Mutating an antibody Fv against adenosylmethionine decarboxylase

The target is adenosylmethionine decarboxylase from Gammaproteobacteria, an enzyme of polyamine synthesis.

Target sequence: MMSKQKPSGVSSTDDYFLIKDGVEYSGAHLLIDLWGASRLDDRPYIEEVLKHCVTACHATLLHIHLHQFSESGGISGVAVLAESHISVHTWPERNYAAFDVFMCGAATPSNAPAVLNKAFRPSELKVKEVLRGYKEDG

Starting Fv: VH: QVQLVQSGAEVKKPGASVKVSCKASGYTFTGYDIEWVRQAPRQGLEWMGEIFHGSGNARLNQKFKDRVTMTRDTSTSTVYMELSSLRSEDTAVYYCARFDDETSLDYWGQGTLVTVSS VL: DIVMTQTPLSLSVTPGQPASISCRSSQSLDMSEEYTFLYWYLHKPGQPPQLLIYEASNRASGVPDRFSGSGSGTDFTLKISRVEAEDVGVYYCMQGLKIPPTFGGGTKVEIK

In silico complex, binder last:
């Protein structure tokens, strides 16, 4: 069984940098692809899902803006957080959505994929994690 | 209180079609997807597809894609599932169920027995 | 499709005794430590299926506390601490992680 007892710690500075395996970085950036997804043209629903993601990830919401394109009904938008952001772009005509979840500090971005899976019920959800602000070596 | 009431039992010949209705009450109909699940005699439960509350579009299990149509009428809060080109293997009880993103299929209809006999 | 396997196929239980039902999935149903897409249903004769447990371990509203769910990954268990006559029926596990949702083959529980 894999232990989760020690995810990245928060740096001792007030800049919200994190420590993982002895290396400092500014945050985790999850690139999330949803294939075969539903409700991708429902702007009020997507707004509520973003708010749920923020809560589930233990983050603090500052502002949400969603733009809906008239031709496709697709949504492009961002939730601005104290801990950074969540962004979204949907292609309802392809049943595809791209989310990115970038969070620093004590937030838990790894909880976002489950919220998105429940909300959009994709046939496939892919996640790639990229660490940002990584300074190699010393 | 949430209720899903389905149409009555049907007996059909092979090659015919059947249309089962599912009338919802006790909640905001357009706020939840409706899904269809069937159970053949001595077999397990099998998901057939869903109809999305917002658009009214359907997503169908690949197994049934060319034979099943799902529609809705928001003015009567009713969902329909139509299965065509019936075979004896389609004899089953057909259920509609409401989908909730926390509890999944949380309320189910009473079921509709469809018997296909030659 | 994710294959769900239940054991046993049937149980005969003396009233007041415990019962345990196992469910195994062909792939993990966890998406994080907090989210597991496993559900349990009871299908009593003459009634619609009834949700018992959602997300592996949470009892649905109105379900008595003698029902408990546990497990993670690919292995899950439903326990009934003291079986009563009203618990007779067929129990199903279901995965909700991937479309299509899929069900276990069912476990029939009877009183002996």
């Amino acid at each position: 069984m894999m232990s989760k007892q020690k995810p990245s710690g928060v740096s001792s500075t007030d800049d919200y940098f994190l420590i993982k395996d002895g290396v400092e970085y500014s945050g985790a950036h999850l690139l999330i692809d949803l294939w075969g997804a539903s409700r991708l043209d429902d702007r009020p629903y997507i707004e509520e899902v973003l708010k749920h993601c923020v809560t589930a990830c233990h983050a603090t919401l500052l502002h949400i803006h969603l733009h809906q394109f008239s031709e496709s009904g697709g949504i492009s938008g961002v939730a601005v957080l104290a801990e950074s952001h969540i962004s979204v772009h949907t292609w309802p005509e392809r049943n595809y959505a791209a989310f990115d979840v970038f969070m620093c500090g004590a937030a838990t971005p790894s909880n976002a994929p489950a919220v998105l899976n429940k909300a959009f019920r994709p046939s496939e959800l892919k996640v790639k994690e990229v660490l940002r602000g990584y300074k190699e070596d010393g | 209180q949430v209720q899903l009431v389905q149409s009555g039992a049907e007996v059909k010949k092979p090659g015919a079609s059947v249309k089962v209705s599912c009338k919802a009450s006790g909640y905001t109909f357009t706020g939840y997807d409706i899904e269809w699940v069937r159970q053949a005699p001595r077999q397990g439960l099998e998901w057939m597809g869903e109809i999305f509350h917002g658009s009214g579009n359907a997503r169908l299990n690949q197994k049934f894609k060319d034979r099943v149509t799902m529609t809705r009428d928001t003015s009567t809060s009713t969902v329909y599932m139509e299965l065509s080109s019936l075979r004896s293997e389609d004899t089953a009880v057909y259920y509609c169920a409401r989908f909730d993103d926390e509890t999944s299929l949380d309320y189910w209809g009473q079921g509709t027995l469809v018997t296909v006999s030659s | 499709d994710i294959v769900m396997t239940q054991t046993p196929l049937s149980l005969s239980v003396t009233p007041g005794q415990p019962a345990s039902i196992s469910c195994r999935s062909s792939q993990s149903l966890d998406m994080s430590e907090e989210y597991t897409f496993l559900y349990w249903y009871l299908h009593k004769p003459g009634q619609p299926p009834q949700l018992l447990i959602y997300e592996a371990s949470n009892r649905a509203s109105g379900v008595p506390d003698r029902f408990s769910g546990s497990g993670s990954g690919t292995d899950f268990t439903l326990k009934i601490s003291r079986v009563e006559a009203e618990d007779v029926g067929v129990y199903y596990c279901m995965q909700g992680l991937k479309i299509p949702p899929t069900f276990g083959g069912g476990t029939k529980v009877e009183i002996k």

All structures and binding effects described here come from a prediction model, and none was measured in a laboratory. HC and LC mark the antibody's heavy and light chains, each numbered sequentially rather than by an antibody scheme.

The site is largely helical, with adjoining loops. In the starting complex, HC Asp33 forms a salt bridge with target Arg39, while HC Glu35 and Glu50 pair with target Arg121. LC Met31, Tyr35 and Phe37 lie along the target's helical stretch from Asn111 to Lys118, and LC Glu55 pairs with that lysine. Each mutant is made from, and compared with, the best design so far, called the incumbent.

LC Y35E puts a glutamate in CDR-L1 in place of a tyrosine that rests against target Asn111, Ala114 and Lys118. The model suggests that Y35E loosens binding, so the starting design remains the incumbent. The mutant cannot be placed reliably on the target, which leaves its contacts unknown. A charged, flexible side chain is probably a poor substitute for a broad ring covering a helix surface.

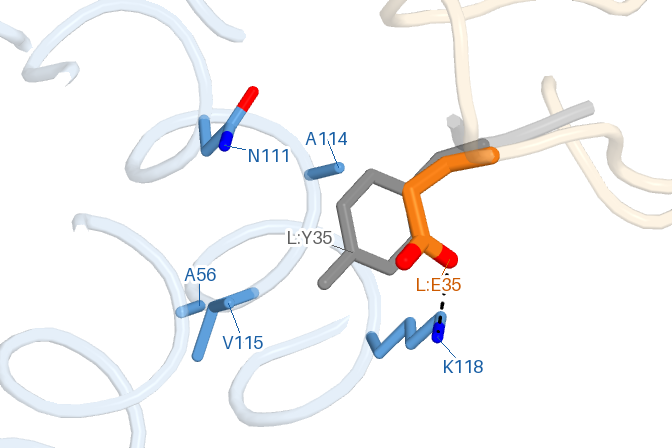
LC Y35E, with the old side chain in gray, the new one in orange, and target Ala56, Asn111, Ala114, Val115 and Lys118 in blue. The close-ups each come from a single predicted structure, whose polar contacts are dashed; the text follows the consensus of the predictions, so the two can differ.

HC R59T shortens a CDR-H2 arginine that hydrogen bonds to the backbone of target Gly36 and Arg121. The prediction is a much worse binder, and the mutation is dropped. No dependable complex emerges, but threonine is presumably too short to reach the backbone oxygens that arginine's long side chain can engage.

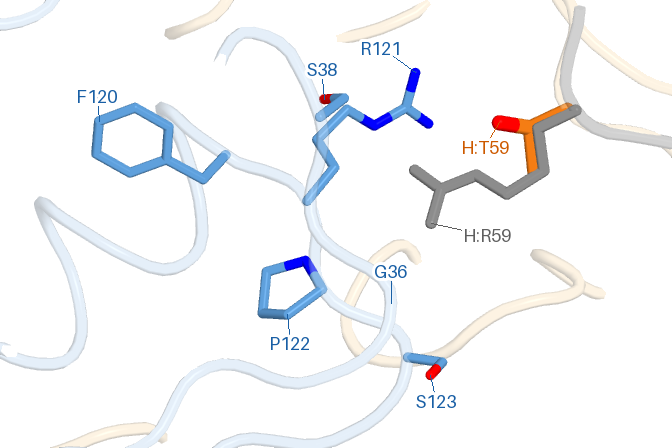
HC R59T laid onto the earlier design's pose, with target Gly36, Ser38, Phe120 and Arg121.

LC L97F enlarges a CDR-L3 leucine whose backbone hydrogen bonds to target Asn117. The computed effect on binding is detrimental, and leucine stays. The mutant's position on the target is uncertain, so contacts cannot explain the loss. Phenylalanine could make the same backbone bond in principle, though its bulk may shift the loop that presents it.

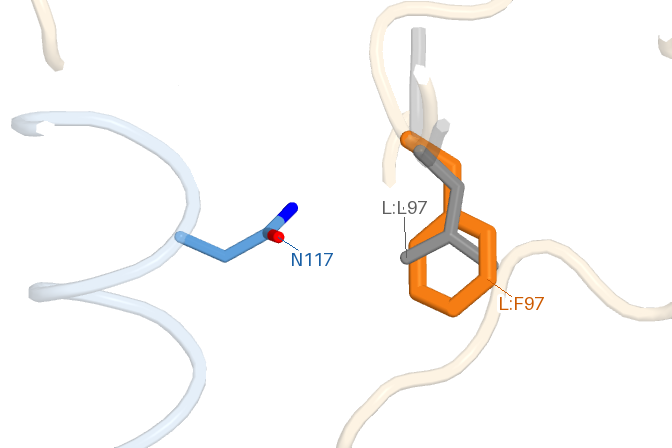
LC L97F with target Asn117.

HC F99P places a proline in CDR-H3, where phenylalanine leans on target Arg121. What P99 produces in the model is far weaker binding, and the incumbent stands. Again there is no trustworthy pose to inspect. Besides removing the aromatic ring, proline restricts the backbone and eliminates its amide hydrogen, so it may distort the whole loop.

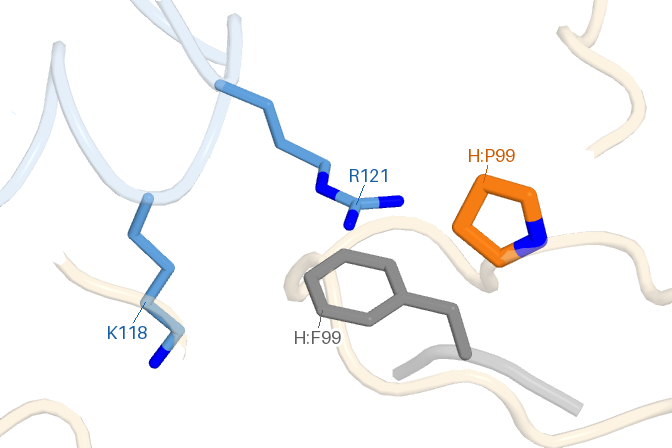
HC F99P with target Lys118 and Arg121.

LC E33Q removes the charge from a CDR-L1 glutamate that has no consistent contact with the target. With E33Q in place, the mutant is expected to roughly match the incumbent as a binder, and it is not carried forward. Glutamine finds no regular partner either, which likely explains the indifference. Elsewhere, HC Arg59 now sits near the similarly charged target Arg121.

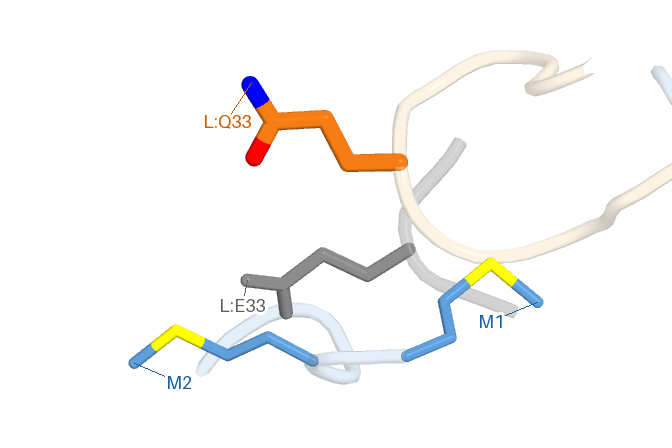
LC E33Q, with the old binder laid onto the new pose, and target Met1 and Met2.

HC D101L exchanges a CDR-H3 aspartate, which only grazes target Lys118, for leucine. In the prediction D101L appears highly beneficial to binding, and this mutant becomes the incumbent. The leucine nestles against target His52, Lys118 and Ala119, and its backbone hydrogen bonds to Lys118. Farther away, HC Arg59 settles against target Arg121, while LC Glu34 gains a hydrogen bond to target His58 and contact with Asn111. The likely lesson is that a patch beside a lysine need not call for an acid. The lysine's hydrocarbon stem and the neighboring alanine offer a nonpolar surface that leucine can cover.

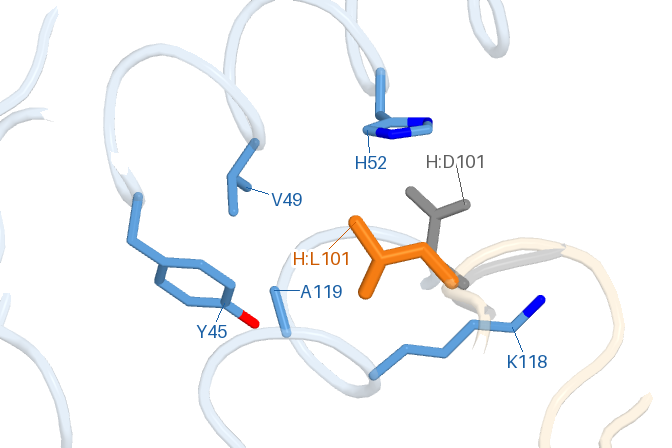
HC D101L, with the old binder laid onto the new pose, and target Tyr45, Val49, His52, Lys118 and Ala119.

HC F99D replaces the phenylalanine lying against target Arg121 with aspartate. The modeled complex suggests that F99D leaves binding about where it was, so phenylalanine is retained. The aspartate forms a salt bridge with target Lys118, and the backbone hydrogen bond to that lysine passes from HC Leu101 to HC Asp100. HC His53 and Leu101 gain contacts with target Glu48, whereas HC Glu50 loses its packing against target Arg121 and HC Arg59 its bond to the backbone of target Phe120. These gains and losses seem to cancel. Since the ring is replaceable here, the earlier proline result may owe more to backbone shape than to lost packing.

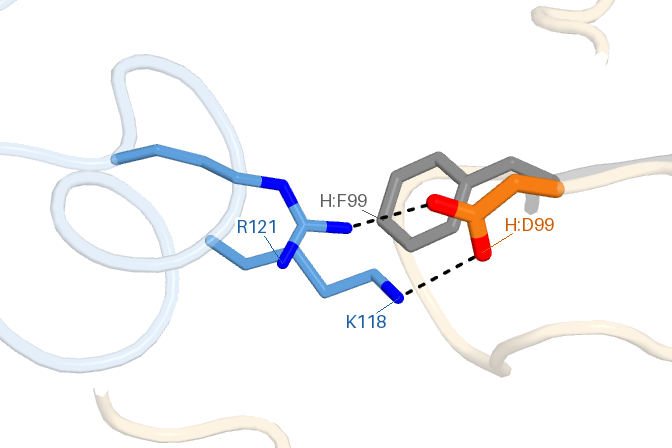
HC F99D with target Lys118 and Arg121.

HC L101N substitutes asparagine for the leucine that touches target His52, Lys118 and Ala119. The computed result is a far worse binder, and leucine is kept. Asparagine hydrogen bonds to target Tyr45 and still meets Ala119, but the contacts with His52 and Lys118 are gone. The two side chains are similar in size, which points to nonpolar character as what matters.

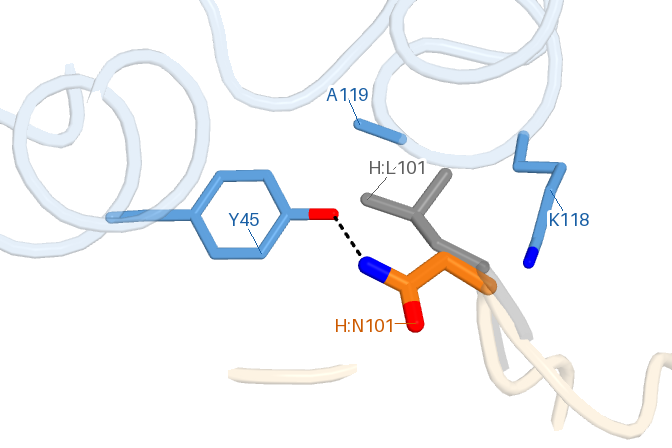
HC L101N, with the old binder laid onto the new pose, and target Tyr45, Lys118 and Ala119.

HC D33Q puts a neutral amide in CDR-H1, where aspartate forms a salt bridge with target Arg39. The predicted effect on binding is about neutral, and the incumbent is unchanged. Glutamine gives up the salt bridge but lies against the same arginine. That contact may compensate, particularly as a salt bridge often yields little once the cost of stripping water from both charges is paid.

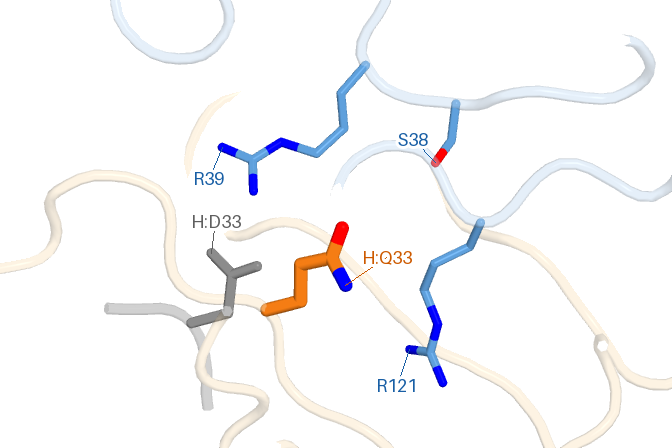
HC D33Q with target Ser38, Arg39 and Arg121.

HC H53R brings arginine into CDR-H2, replacing a histidine that in the incumbent only brushes target Arg39, Tyr45 and Glu48. What H53R produces is tighter predicted binding, and the new incumbent is HC D101L+H53R. The arginine lies against target Tyr45 and forms a salt bridge with Glu48. It also comes near the positive charge of target Arg39, but the favorable contacts apparently outweigh that repulsion.

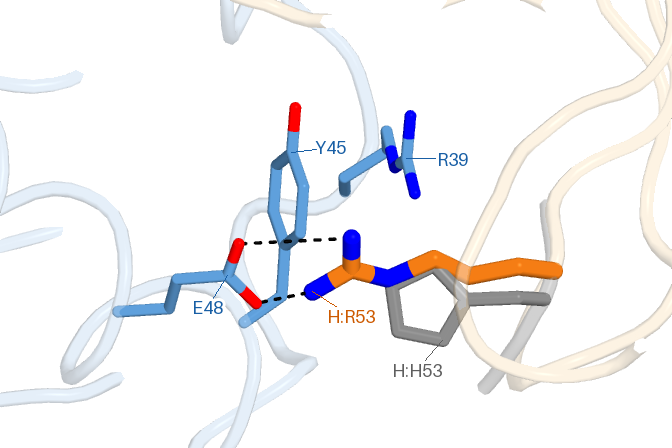
HC H53R with target Arg39, Tyr45 and Glu48.

HC S104D adds an acid to CDR-H3 at a serine that has no lasting contact with the target. If S104D goes ahead, the model expects it to roughly equal the incumbent as a binder, so serine remains. The aspartate touches target Lys118 and forms a salt bridge with it, and HC Phe99, LC Tyr39 and LC Gly96 also engage that lysine. In exchange, the lysine loses its salt bridge to LC Glu55 and its bond to the HC Leu101 backbone. It seems simply to trade partners.

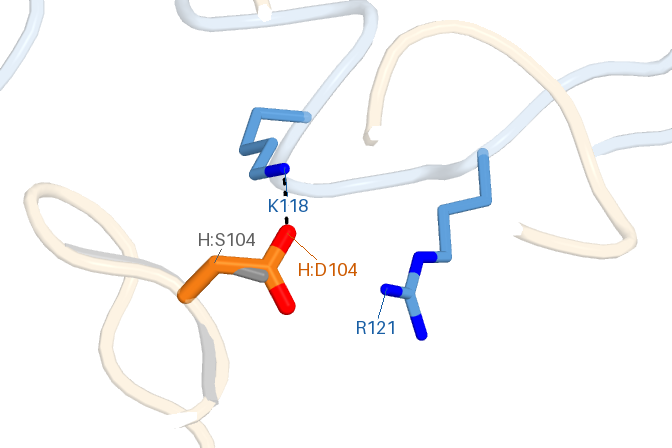
HC S104D with target Lys118 and Arg121.

LC E33D shortens the CDR-L1 glutamate that lacks a stable target partner, while keeping its charge. E33D appears inconsequential for modeled binding and is not adopted. Aspartate makes no persistent contact either. Together with the glutamine mutant, this suggests that the position contributes little to the interface.

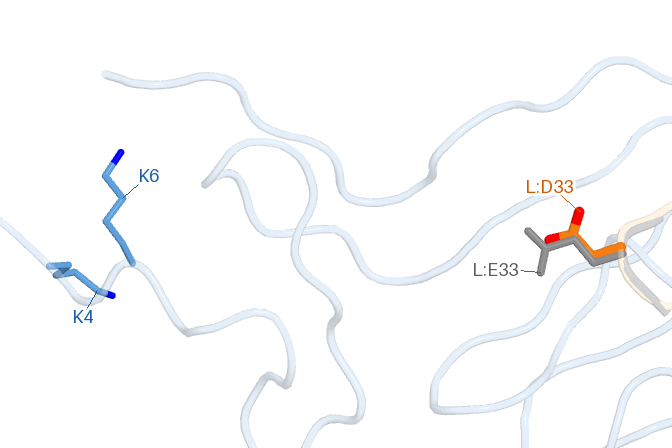
LC E33D with target Lys4 and Lys6.

HC L101N is now made in the incumbent carrying HC Arg53, where the leucine covers target Lys118 and Ala119 and bonds to Lys118 through its backbone. The modeled complex suggests that L101N greatly loosens binding, and leucine stays. Asparagine only skims target Tyr45, Lys118 and Ala119. HC Arg53 and Arg59 pick up contacts, but LC Met31 parts from target Leu125 and LC Tyr35 from target Ala56. The arginine at HC 53 evidently does not relieve the need for a nonpolar side chain at HC 101.

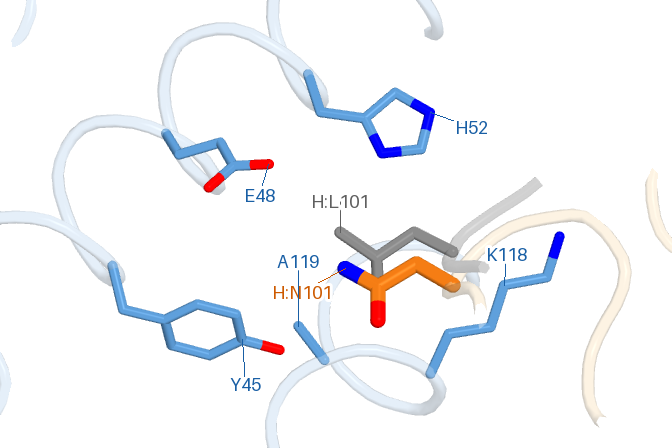
HC L101N with target Tyr45, Glu48, His52, Lys118 and Ala119.

HC R53M puts methionine in place of the arginine that pairs with target Glu48, rests on Tyr45 and sits near Arg39. The prediction is a much worse binder, and arginine is kept. Methionine holds no steady contact with the target. Although it is long and avoids the repulsion from Arg39, it lacks the polar end that probably secures a side chain beside Glu48.

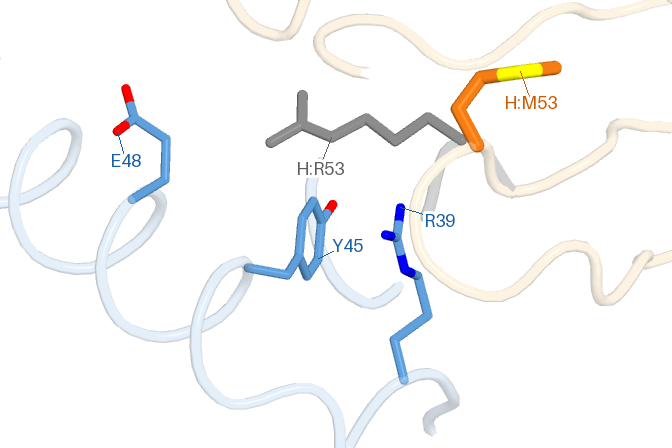
HC R53M with target Arg39, Tyr45 and Glu48.

The best design overall is HC D101L+H53R, with the light chain unchanged. It is predicted to bind far better than the starting Fv, and its interface is modeled with confidence.

Final Fv: VH: QVQLVQSGAEVKKPGASVKVSCKASGYTFTGYDIEWVRQAPRQGLEWMGEIFRGSGNARLNQKFKDRVTMTRDTSTSTVYMELSSLRSEDTAVYYCARFDLETSLDYWGQGTLVTVSS VL: DIVMTQTPLSLSVTPGQPASISCRSSQSLDMSEEYTFLYWYLHKPGQPPQLLIYEASNRASGVPDRFSGSGSGTDFTLKISRVEAEDVGVYYCMQGLKIPPTFGGGTKVEIK

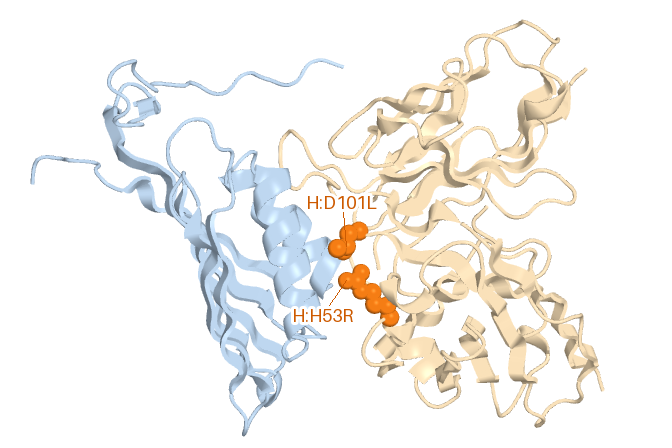
The whole final complex, with the target in pale blue, the binder in pale orange, and HC Arg53 and Leu101 as orange spheres.

Against this target, the predictions favor a nonpolar side chain such as leucine at HC 101, covering target Lys118 and Ala119, and a long, positive one at HC 53, reaching target Tyr45 and Glu48. They also favor keeping arginine at HC 59 for the target backbone near Arg121, tyrosine at LC 35 for the helix surface, and leucine at LC 97 beside target Asn117. HC Glu35, HC Glu50 and LC Glu55 meet the site's positive charges in the final model, and LC Met31 and Phe37 cover the helix, though no mutant tests these residues.

The predictions argue against small polar residues at HC 101, methionine at HC 53, threonine at HC 59, proline at HC 99, glutamate at LC 35 and phenylalanine at LC 97. Extra acids near target Lys118 rearrange contacts without improving predicted binding, and HC 33 and LC 33 tolerate the polar substitutions tried. Despite the site's many positive residues, the computed gains come from covering nonpolar surface and reaching an acidic side chain.